Variants of a nanobody designed against a LytR/AlgR family response regulator

The target is a LytR/AlgR family response regulator transcription factor from Pedobacter, possibly one domain of it: MKQLLDKNSKNKKAYNCVVIDDEPHVLFQISDYVSAVRKLKLVASFLKPVDGINFINSTNTRIDFLFLDISMQVLNGIETASLLRDKVQFLIFITAYEKYAIEAFHADCDAFVLKPISFEKLLNTVNLLLKKHHRLK

The starting nanobody, numbered sequentially along its chain, is: QVQLQESGGGLVQAGGSLRLSCAVSGITVSTAFMYWYRQAPGKQRELVAIIYLGGRTFYADSAKGRFTISRDNTKNTVYLQMDNLKPEDTAVYYCNALNQYGEYWGQGTQVTVSS

Predicted complex (target, then binder):
């Protein structure tokens, strides 16, 4: 396959992403979406919050985006967010449960996204957060 | 139905090398995220390495530059090549697979690195 004409325009920086979701099919789906976005780099995906918490707390890799799915274990998701808030630049809650928007706000999340999630919705959320961050610096 | 069988662990002197193997049946390794984790006595389980569907890899800081994850799709097997081993690498090493249907664990293989 012939390479693109201008590889020099590609920025060297990719935003490091971690996905935590206790539902295998959703974890896999979100991880796949992240992998498809050129400016994002999937660092790690975790089915169990404890593994994700241990990784993020121990890694020297800067984590730019945490996608945290709080489906059937909302309390665990909010608790996980509280433990990791200061370790990640952008925290994105993904959930089927609109009623937890207030709890997500109190956990200082940067975005609250209702399922079903699509590639377009994920990309738009990432782009919006990056745009807001740039303006507020 | 789905089985992950680790092998290749054992006792090795510091500075030595081991290659761990994870033979997989019931799922195809090229369609799953494949992980190596390890757990030392009294410590929490920690990520060592990941190989993704397209073959891209990730390594924890403790493994970078010394360990290499790879897979052989024809043998449906994942490997962890561990070089320049240190006593702090002593642990039970677990193979783990994640696909859209679930998560699957091997039983683990002991790696012991003597000084």
């Amino acid at each position: 396959m012939k390479q693109l004409l201008d590889k020099n325009s590609k920025n060297k920086k990719a935003y490091n992403c971690v996905v935590i979701d206790d539902e295998p099919h959703v974890l896999f789906q979100i991880s796949d979406y992240v992998s498809a976005v050129r400016k994002l780099k999937l660092v790690a995906s975790f089915l169990k919050p404890v593994d994700g918490i241990n990784f993020i707390n121990s890694t020297n890799t800067r984590i730019d985006f945490l996608f945290l799915d709080i489906s059937m274990q909302v309390l665990n998701g909010i608790e996980t967010a509280s433990l990791l808030r200061d370790k990640v630049q952008f925290l994105i809650f993904i959930t089927a449960y609109e009623k937890y928007a207030i709890e997500a706000f109190h956990a200082d999340c940067d975005a609250f996204v209702l399922k079903p999630i699509s590639f377009e919705k994920l990309l738009n959320t990432v782009n919006l957060l990056l745009k807001k961050h740039h303006r507020l610096k | 139905q789905v089985q992950l069988q680790e092998s290749g662990g054992g006792l090795v002197q510091a500075g030595g090398s081991l290659r761990l193997s994870c033979a997989v049946s019931g799922i195809t390794v090229s369609t799953a995220f494949m992980y190596w984790y390890r757990q030392a006595p009294g410590k929490q389980r920690e990520l060592v390495a990941i190989i993704y569907l397209g073959g891209r890899t990730f390594y924890a800081d403790s493994a970078k530059g010394r360990f290499t994850i790879s897979r052989d799709n024809t043998k449906n097997t994942v490997y962890l090549q561990m070089d320049n081993l240190k006593p702090e690498d002593t642990a039970v090493y677990y193979c783990n697979a994640l696909n859209q249907y679930g998560e699957y664990w091997g039983q683990g293989t002991q790696v012991t690195v003597s000084s």

All structures and binding effects described here are computed predictions, and none has been measured.

The first variant, F33Y, alters a CDR1 residue whose ring lies against Phe28 and Ser31 of a target helix. Relative to the starting design, predicted affinity increases greatly. Tyr33 keeps those contacts and also reaches the target's Leu42. The added hydroxyl probably extends the fit and offers a polar group to nearby side chains without sacrificing the ring. This variant becomes the reference, the design on which further changes are made and against which they are judged.

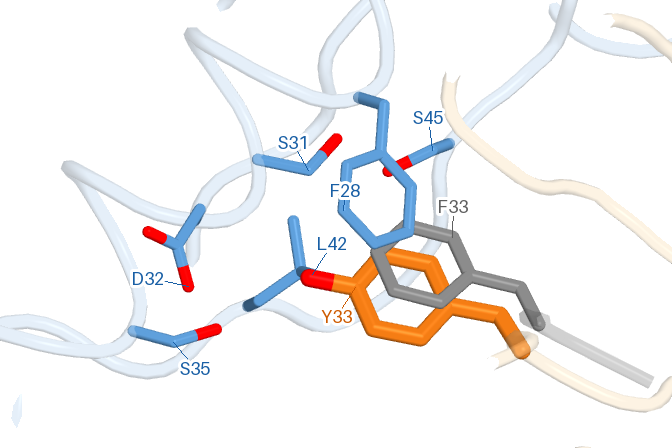
F33Y near target Phe28, Ser31 and Leu42, with the old side chain in gray, the new one in orange and target residues in blue. Only one of the repeated predictions is pictured each time, with dashes for its possible hydrogen bonds; the discussion ignores those that don't recur across predictions.

G102A adds a methyl group to a CDR3 glycine that only grazes the target's Pro24. The change is predicted to impair binding and is not kept. Ala102 makes the same marginal contact, so the interface offers no explanation; the loop may favor a backbone shape that glycine adopts more easily.

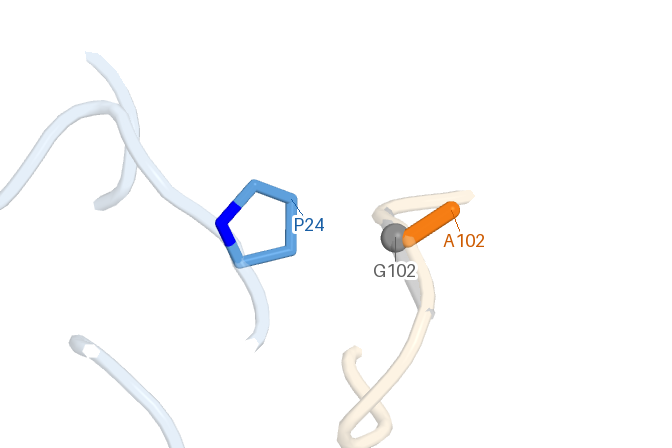
G102A beside target Pro24.

E103Y replaces a CDR3 glutamate that rests against the target's Leu47 and forms a salt bridge with its Lys48. Predicted affinity decreases sharply, and the reference stands. The complex cannot be modelled reliably, but loss of the charge pair is a plausible cause, since tyrosine is both neutral and bulkier.

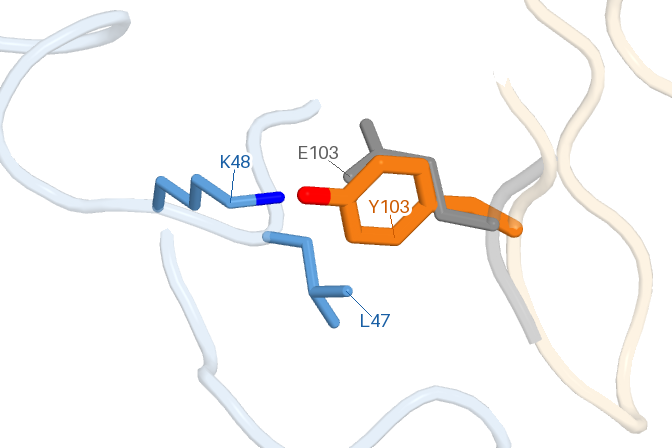
E103Y overlaid on the reference pose, with target Leu47 and Lys48.

Also in CDR3, Q100R changes a residue that touches the target's Phe28 and shares a backbone-to-backbone hydrogen bond with its His25. This variant is predicted to improve binding and becomes the reference. Arg100 makes the same contacts, which leaves the gain unexplained. A longer, positively charged side chain may suit the aromatic face of Phe28 or the target's nearby Asp32, although no salt bridge appears.

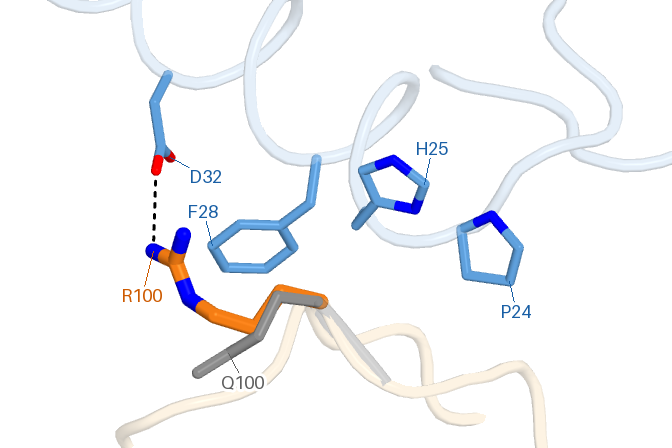
Q100R with target Pro24, His25, Phe28 and Asp32.

Y52R removes a CDR2 tyrosine that lies against the target's Leu42 and hydrogen-bonds to the backbone of Leu42 and Val43. A large decrease in predicted affinity follows, and the change is set aside. No dependable binding geometry emerges. One possibility is that the region loses its anchoring ring while gaining a second positive charge, close to the binder's Arg56 and the target's Lys41.

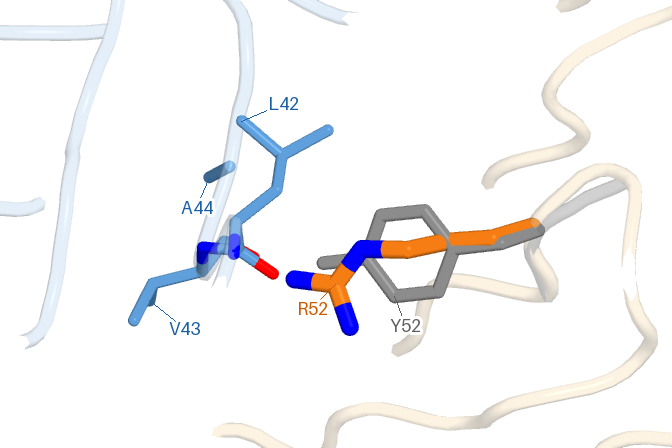
Y52R overlaid on the reference pose, with target Leu42, Val43 and Ala44.

Y33P+R56E alters CDR1 and CDR2 together. In the reference, Tyr33 contacts the target's Phe28, Ser31 and Leu42 and hydrogen-bonds to its Asp32, while Arg56 bonds to the Leu42 backbone and sits near the like-charged Lys41. The pair is predicted to impair binding severely and is discarded. Pro33 just brushes Phe28, Glu56 makes only glancing contact with Lys41, and the binder's Leu53 loses touch with Phe28. Reversing the charge apparently does not make up for the lost packing and hydrogen bonds, though the two changes cannot be assessed separately.

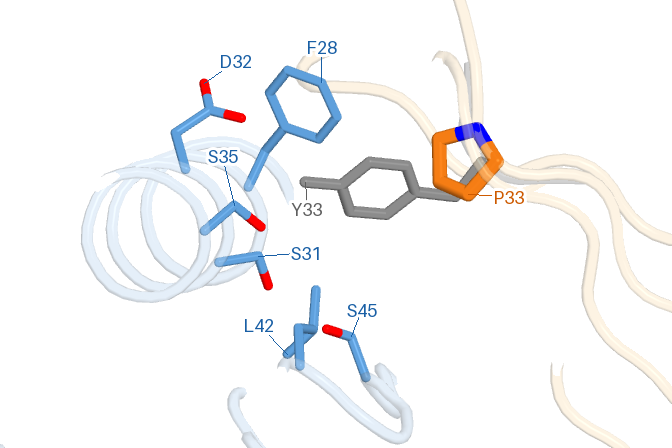
Y33P with target Phe28, Ser31, Asp32 and Leu42.

Y52R+R56Y swaps two CDR2 side chains: the tyrosine that bonds to the backbone of target Leu42 and Val43, and the arginine that bonds to Leu42 near Lys41. Predicted affinity increases, making this the new reference. Arg52 lies against Leu42 and bonds to its backbone, while Tyr56 bonds to the backbone of both Leu42 and Val43 and leans on Val43. The repulsive pairing with Lys41 disappears. Because Y52R alone is predicted to impair binding, Arg52 seems to depend on Tyr56, which restores a ring and removes the neighboring charge.

The swap also shifts other contacts. The binder's Tyr33 gains the target's Ser45 but loses its bond to Asp32, Leu98 meets Phe28 as Leu53 leaves it, and Glu103 comes close to the target's like-charged Asp51.

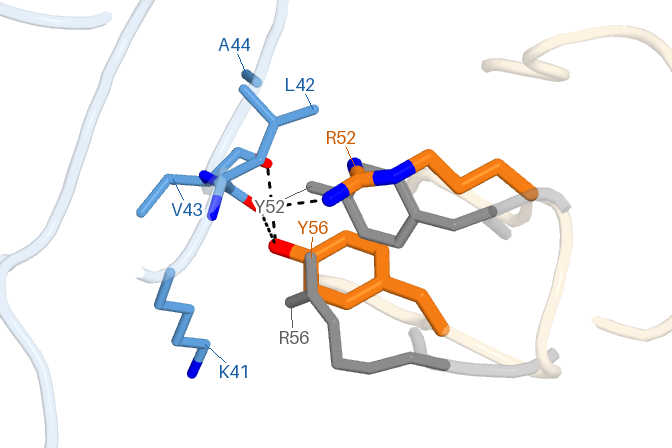
Y52R+R56Y with target Lys41, Leu42, Val43 and Ala44.

F58Q puts a polar amide in place of the CDR2 ring that nestles against the target's Val43 and Phe55. It is predicted to impair binding strongly, so Phe58 stays. The variant has no reliable placement on the target. Glutamine is probably a poor partner for this hydrophobic patch.

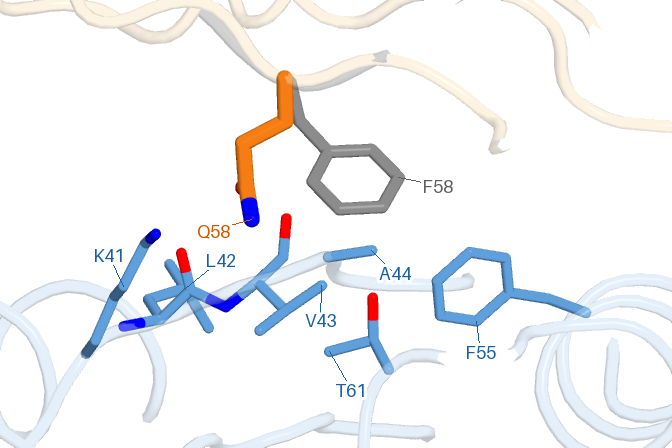
F58Q overlaid on the reference pose, with target Val43, Phe55 and their neighbors.

F58V offers the same target residues, Val43 and Phe55, a small branched hydrophobic side chain instead. Predicted affinity again decreases steeply, and the reference is unchanged. Val58 touches Val43 but falls short of Phe55, and the binder's Tyr56 loses its backbone hydrogen bonds and its contact with Val43. The Phe58 ring therefore seems both to span the patch and to support the neighboring tyrosine.

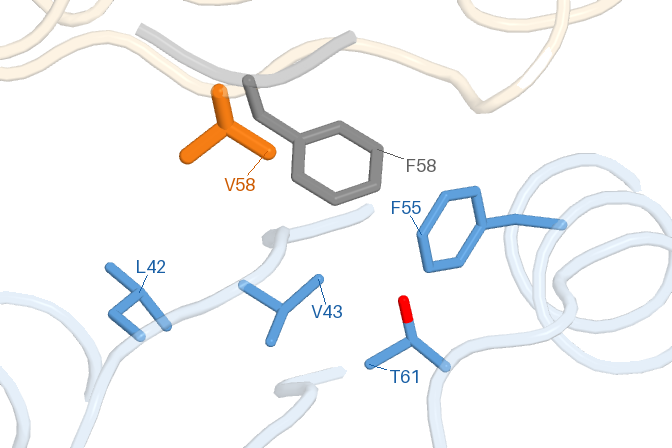
F58V with target Leu42, Val43, Phe55 and Thr61.

Y33I substitutes an aliphatic side chain for the CDR1 tyrosine, which now contacts the target's Phe28, Ser31 and Ser45. The result is a large decrease in predicted affinity, and Tyr33 is retained. The modelled complex is too uncertain to show new contacts. Isoleucine lacks the flat ring and the hydroxyl, suggesting that hydrophobicity alone is insufficient here.

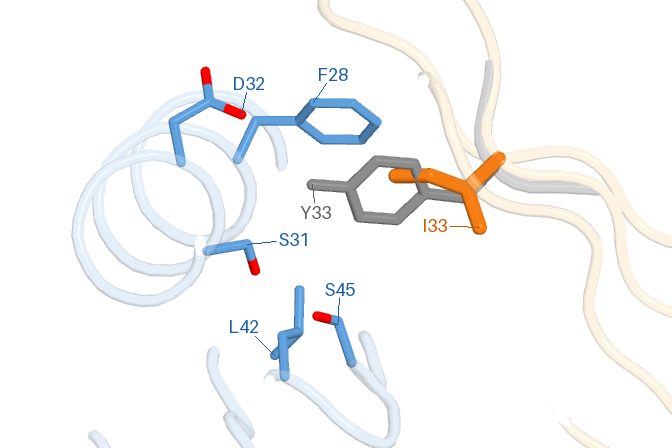
Y33I overlaid on the reference pose, with target Phe28, Ser31 and Ser45.

Y33R+Y56E replaces the tyrosine against target Phe28, Ser31 and Ser45 along with the one that holds the backbone of Leu42 and Val43. This combination is predicted to impair binding greatly and is dropped. Arg33 keeps Phe28 and forms a salt bridge with the target's Asp32, but Glu56 makes no lasting contact. The binder's Leu53 returns to Phe28, while Leu98 leaves it. The new charge pair appears unable to offset what the two rings supplied, although neither change can be singled out.

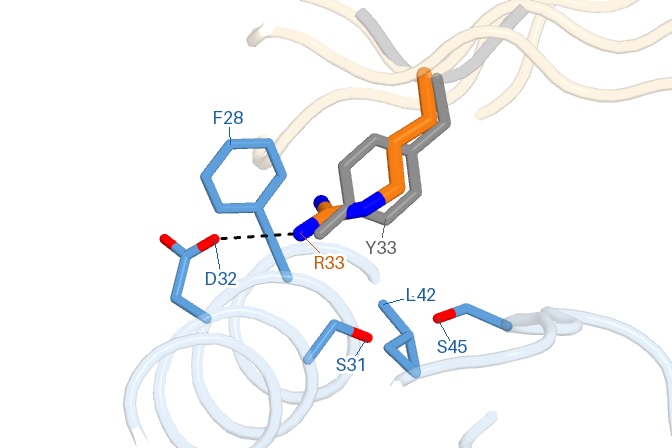
Y33R with target Phe28, Ser31, Asp32 and Ser45.

F58Y+L98K adds a hydroxyl to the ring facing target Val43 and Phe55, and a charge to the CDR3 position that contacts target Leu27 and Phe28. Predicted affinity decreases substantially, and neither change is adopted. No convincing complex is obtained. Both changes bring polar groups to hydrophobic surfaces, which may be costly, but this variant does not show whether Tyr58 alone would be tolerated.

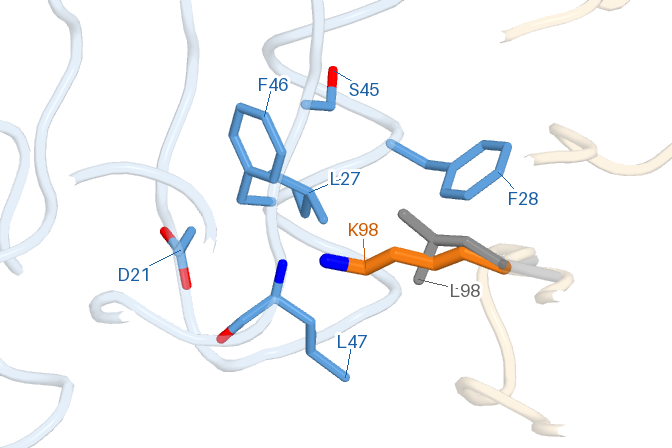
L98K overlaid on the reference pose, with target Leu27, Phe28 and surrounding residues.

L53G removes a CDR2 side chain that has no persistent target contact in the reference. Predicted affinity is essentially unchanged, and the reference keeps Leu53. Gly53 also stays clear of the target, and the only new feature is that the binder's Arg45 approaches the target's like-charged Lys48. The leucine evidently contributes little in this arrangement.

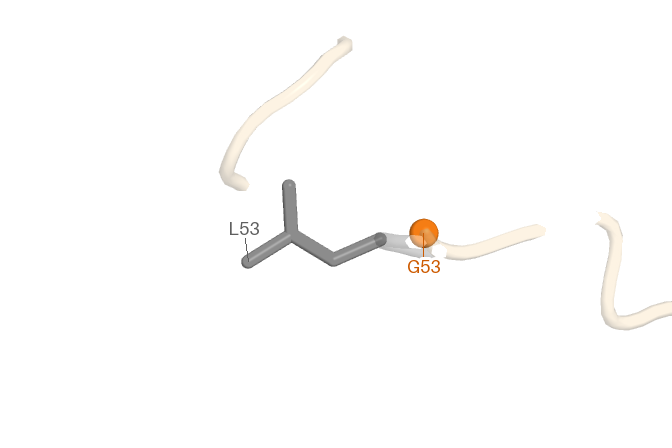
L53G, with no target residue near enough to be drawn.

F58M places a flexible hydrophobic chain where phenylalanine meets the target's Val43 and Phe55. It is predicted to impair binding heavily and is not carried forward. The position of the nanobody becomes uncertain. Taken with glutamine and valine, methionine suggests that this site needs the breadth and rigidity of a ring as well as nonpolar character.

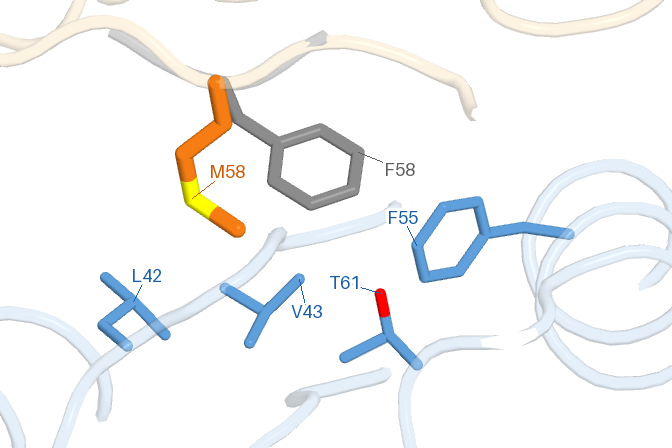
F58M overlaid on the reference pose, with target Leu42, Val43, Phe55 and Thr61.

R52K+Y101W changes the arginine that touches target Leu42 and bonds to its backbone, together with a CDR3 tyrosine that skims target Pro24. Although both changes are conservative, predicted affinity decreases sharply, leaving the reference in place. There is no trustworthy model from which to read contacts. Lysine may fail to reproduce the hydrogen bonding of arginine, or tryptophan may crowd the loop; the two effects are not separable.

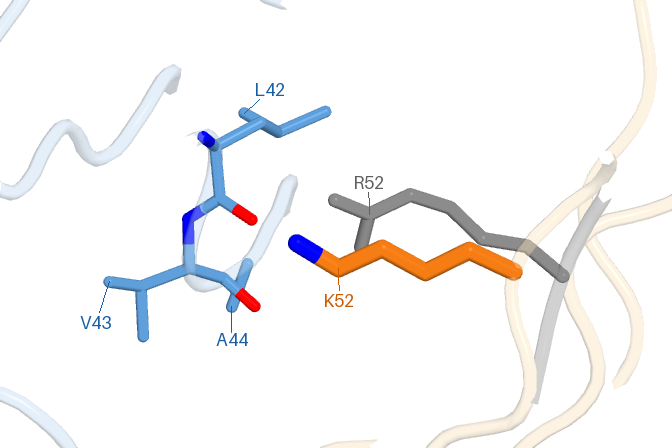
R52K overlaid on the reference pose, with target Leu42, Val43 and Ala44.

Y35L+R52F replaces a CDR1 tyrosine that hydrogen-bonds to the backbone of target Ser45 and the arginine that does likewise at Leu42. The variant is predicted to impair binding severely and is rejected. Its binding mode is unresolved. Neither new side chain can donate a hydrogen bond, so the target's backbone may lose partners, but the share of each change is unknown.

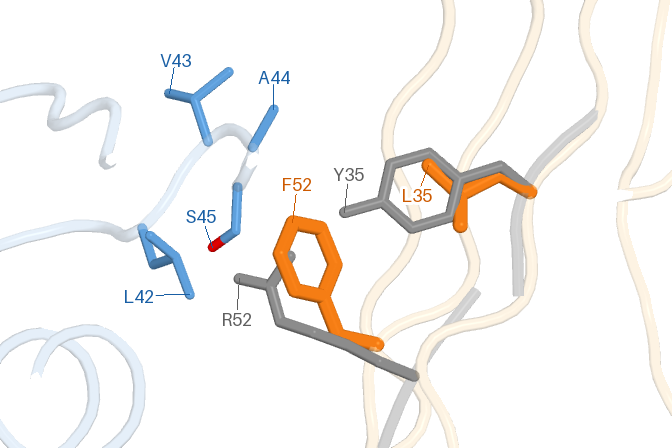
Y35L+R52F overlaid on the reference pose, with target Leu42, Val43, Ala44 and Ser45.

The best design overall carries F33Y+Y52R+R56Y+Q100R, with a confidently modelled interface and a large increase in predicted affinity over the start: QVQLQESGGGLVQAGGSLRLSCAVSGITVSTAYMYWYRQAPGKQRELVAIIRLGGYTFYADSAKGRFTISRDNTKNTVYLQMDNLKPEDTAVYYCNALNRYGEYWGQGTQVTVSS

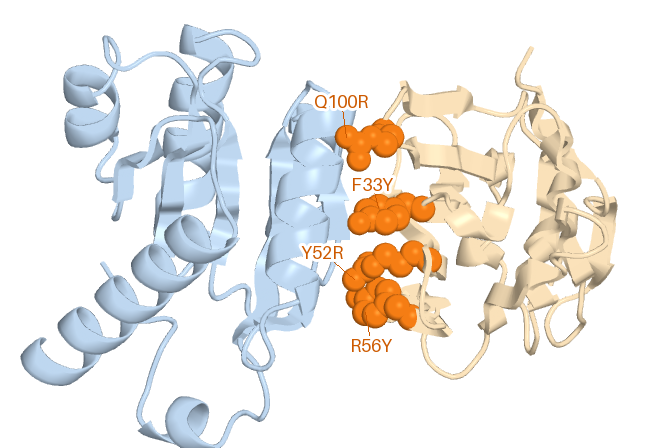
The final complex, with the target in pale blue, the nanobody in pale orange and the side chains that differ from the start as orange spheres.

For this target, the predictions favor aromatic packing combined with hydrogen bonds to exposed backbone. On the binder, they favor tyrosine at position 33, against the target's Phe28, Ser31 and Ser45, and phenylalanine at 58, across its Val43 and Phe55. Arg52 paired with Tyr56 engages the target backbone at Leu42 and Val43, and Tyr35 does so at Ser45, though it is never changed alone. In CDR3, the favored arrangement has Leu98 against the target's Leu27 and Phe28, arginine at 100 beside Phe28, glycine at 102, and Glu103 paired with the target's Lys48. The binder's Tyr37, Gln44, Arg45, Leu47, Ile50 and Asp61 complete the modelled interface but remain untested, while position 53 appears to need no side chain.

The predictions disfavor nonaromatic residues at binder positions 33 and 58, arginines at both 52 and 56, and loss of the salt bridge at 103. With less certainty, because the evidence comes from paired changes, they also argue against glutamate at 56, lysine at 98, and side chains at 35 and 52 that cannot hydrogen-bond to the target's backbone.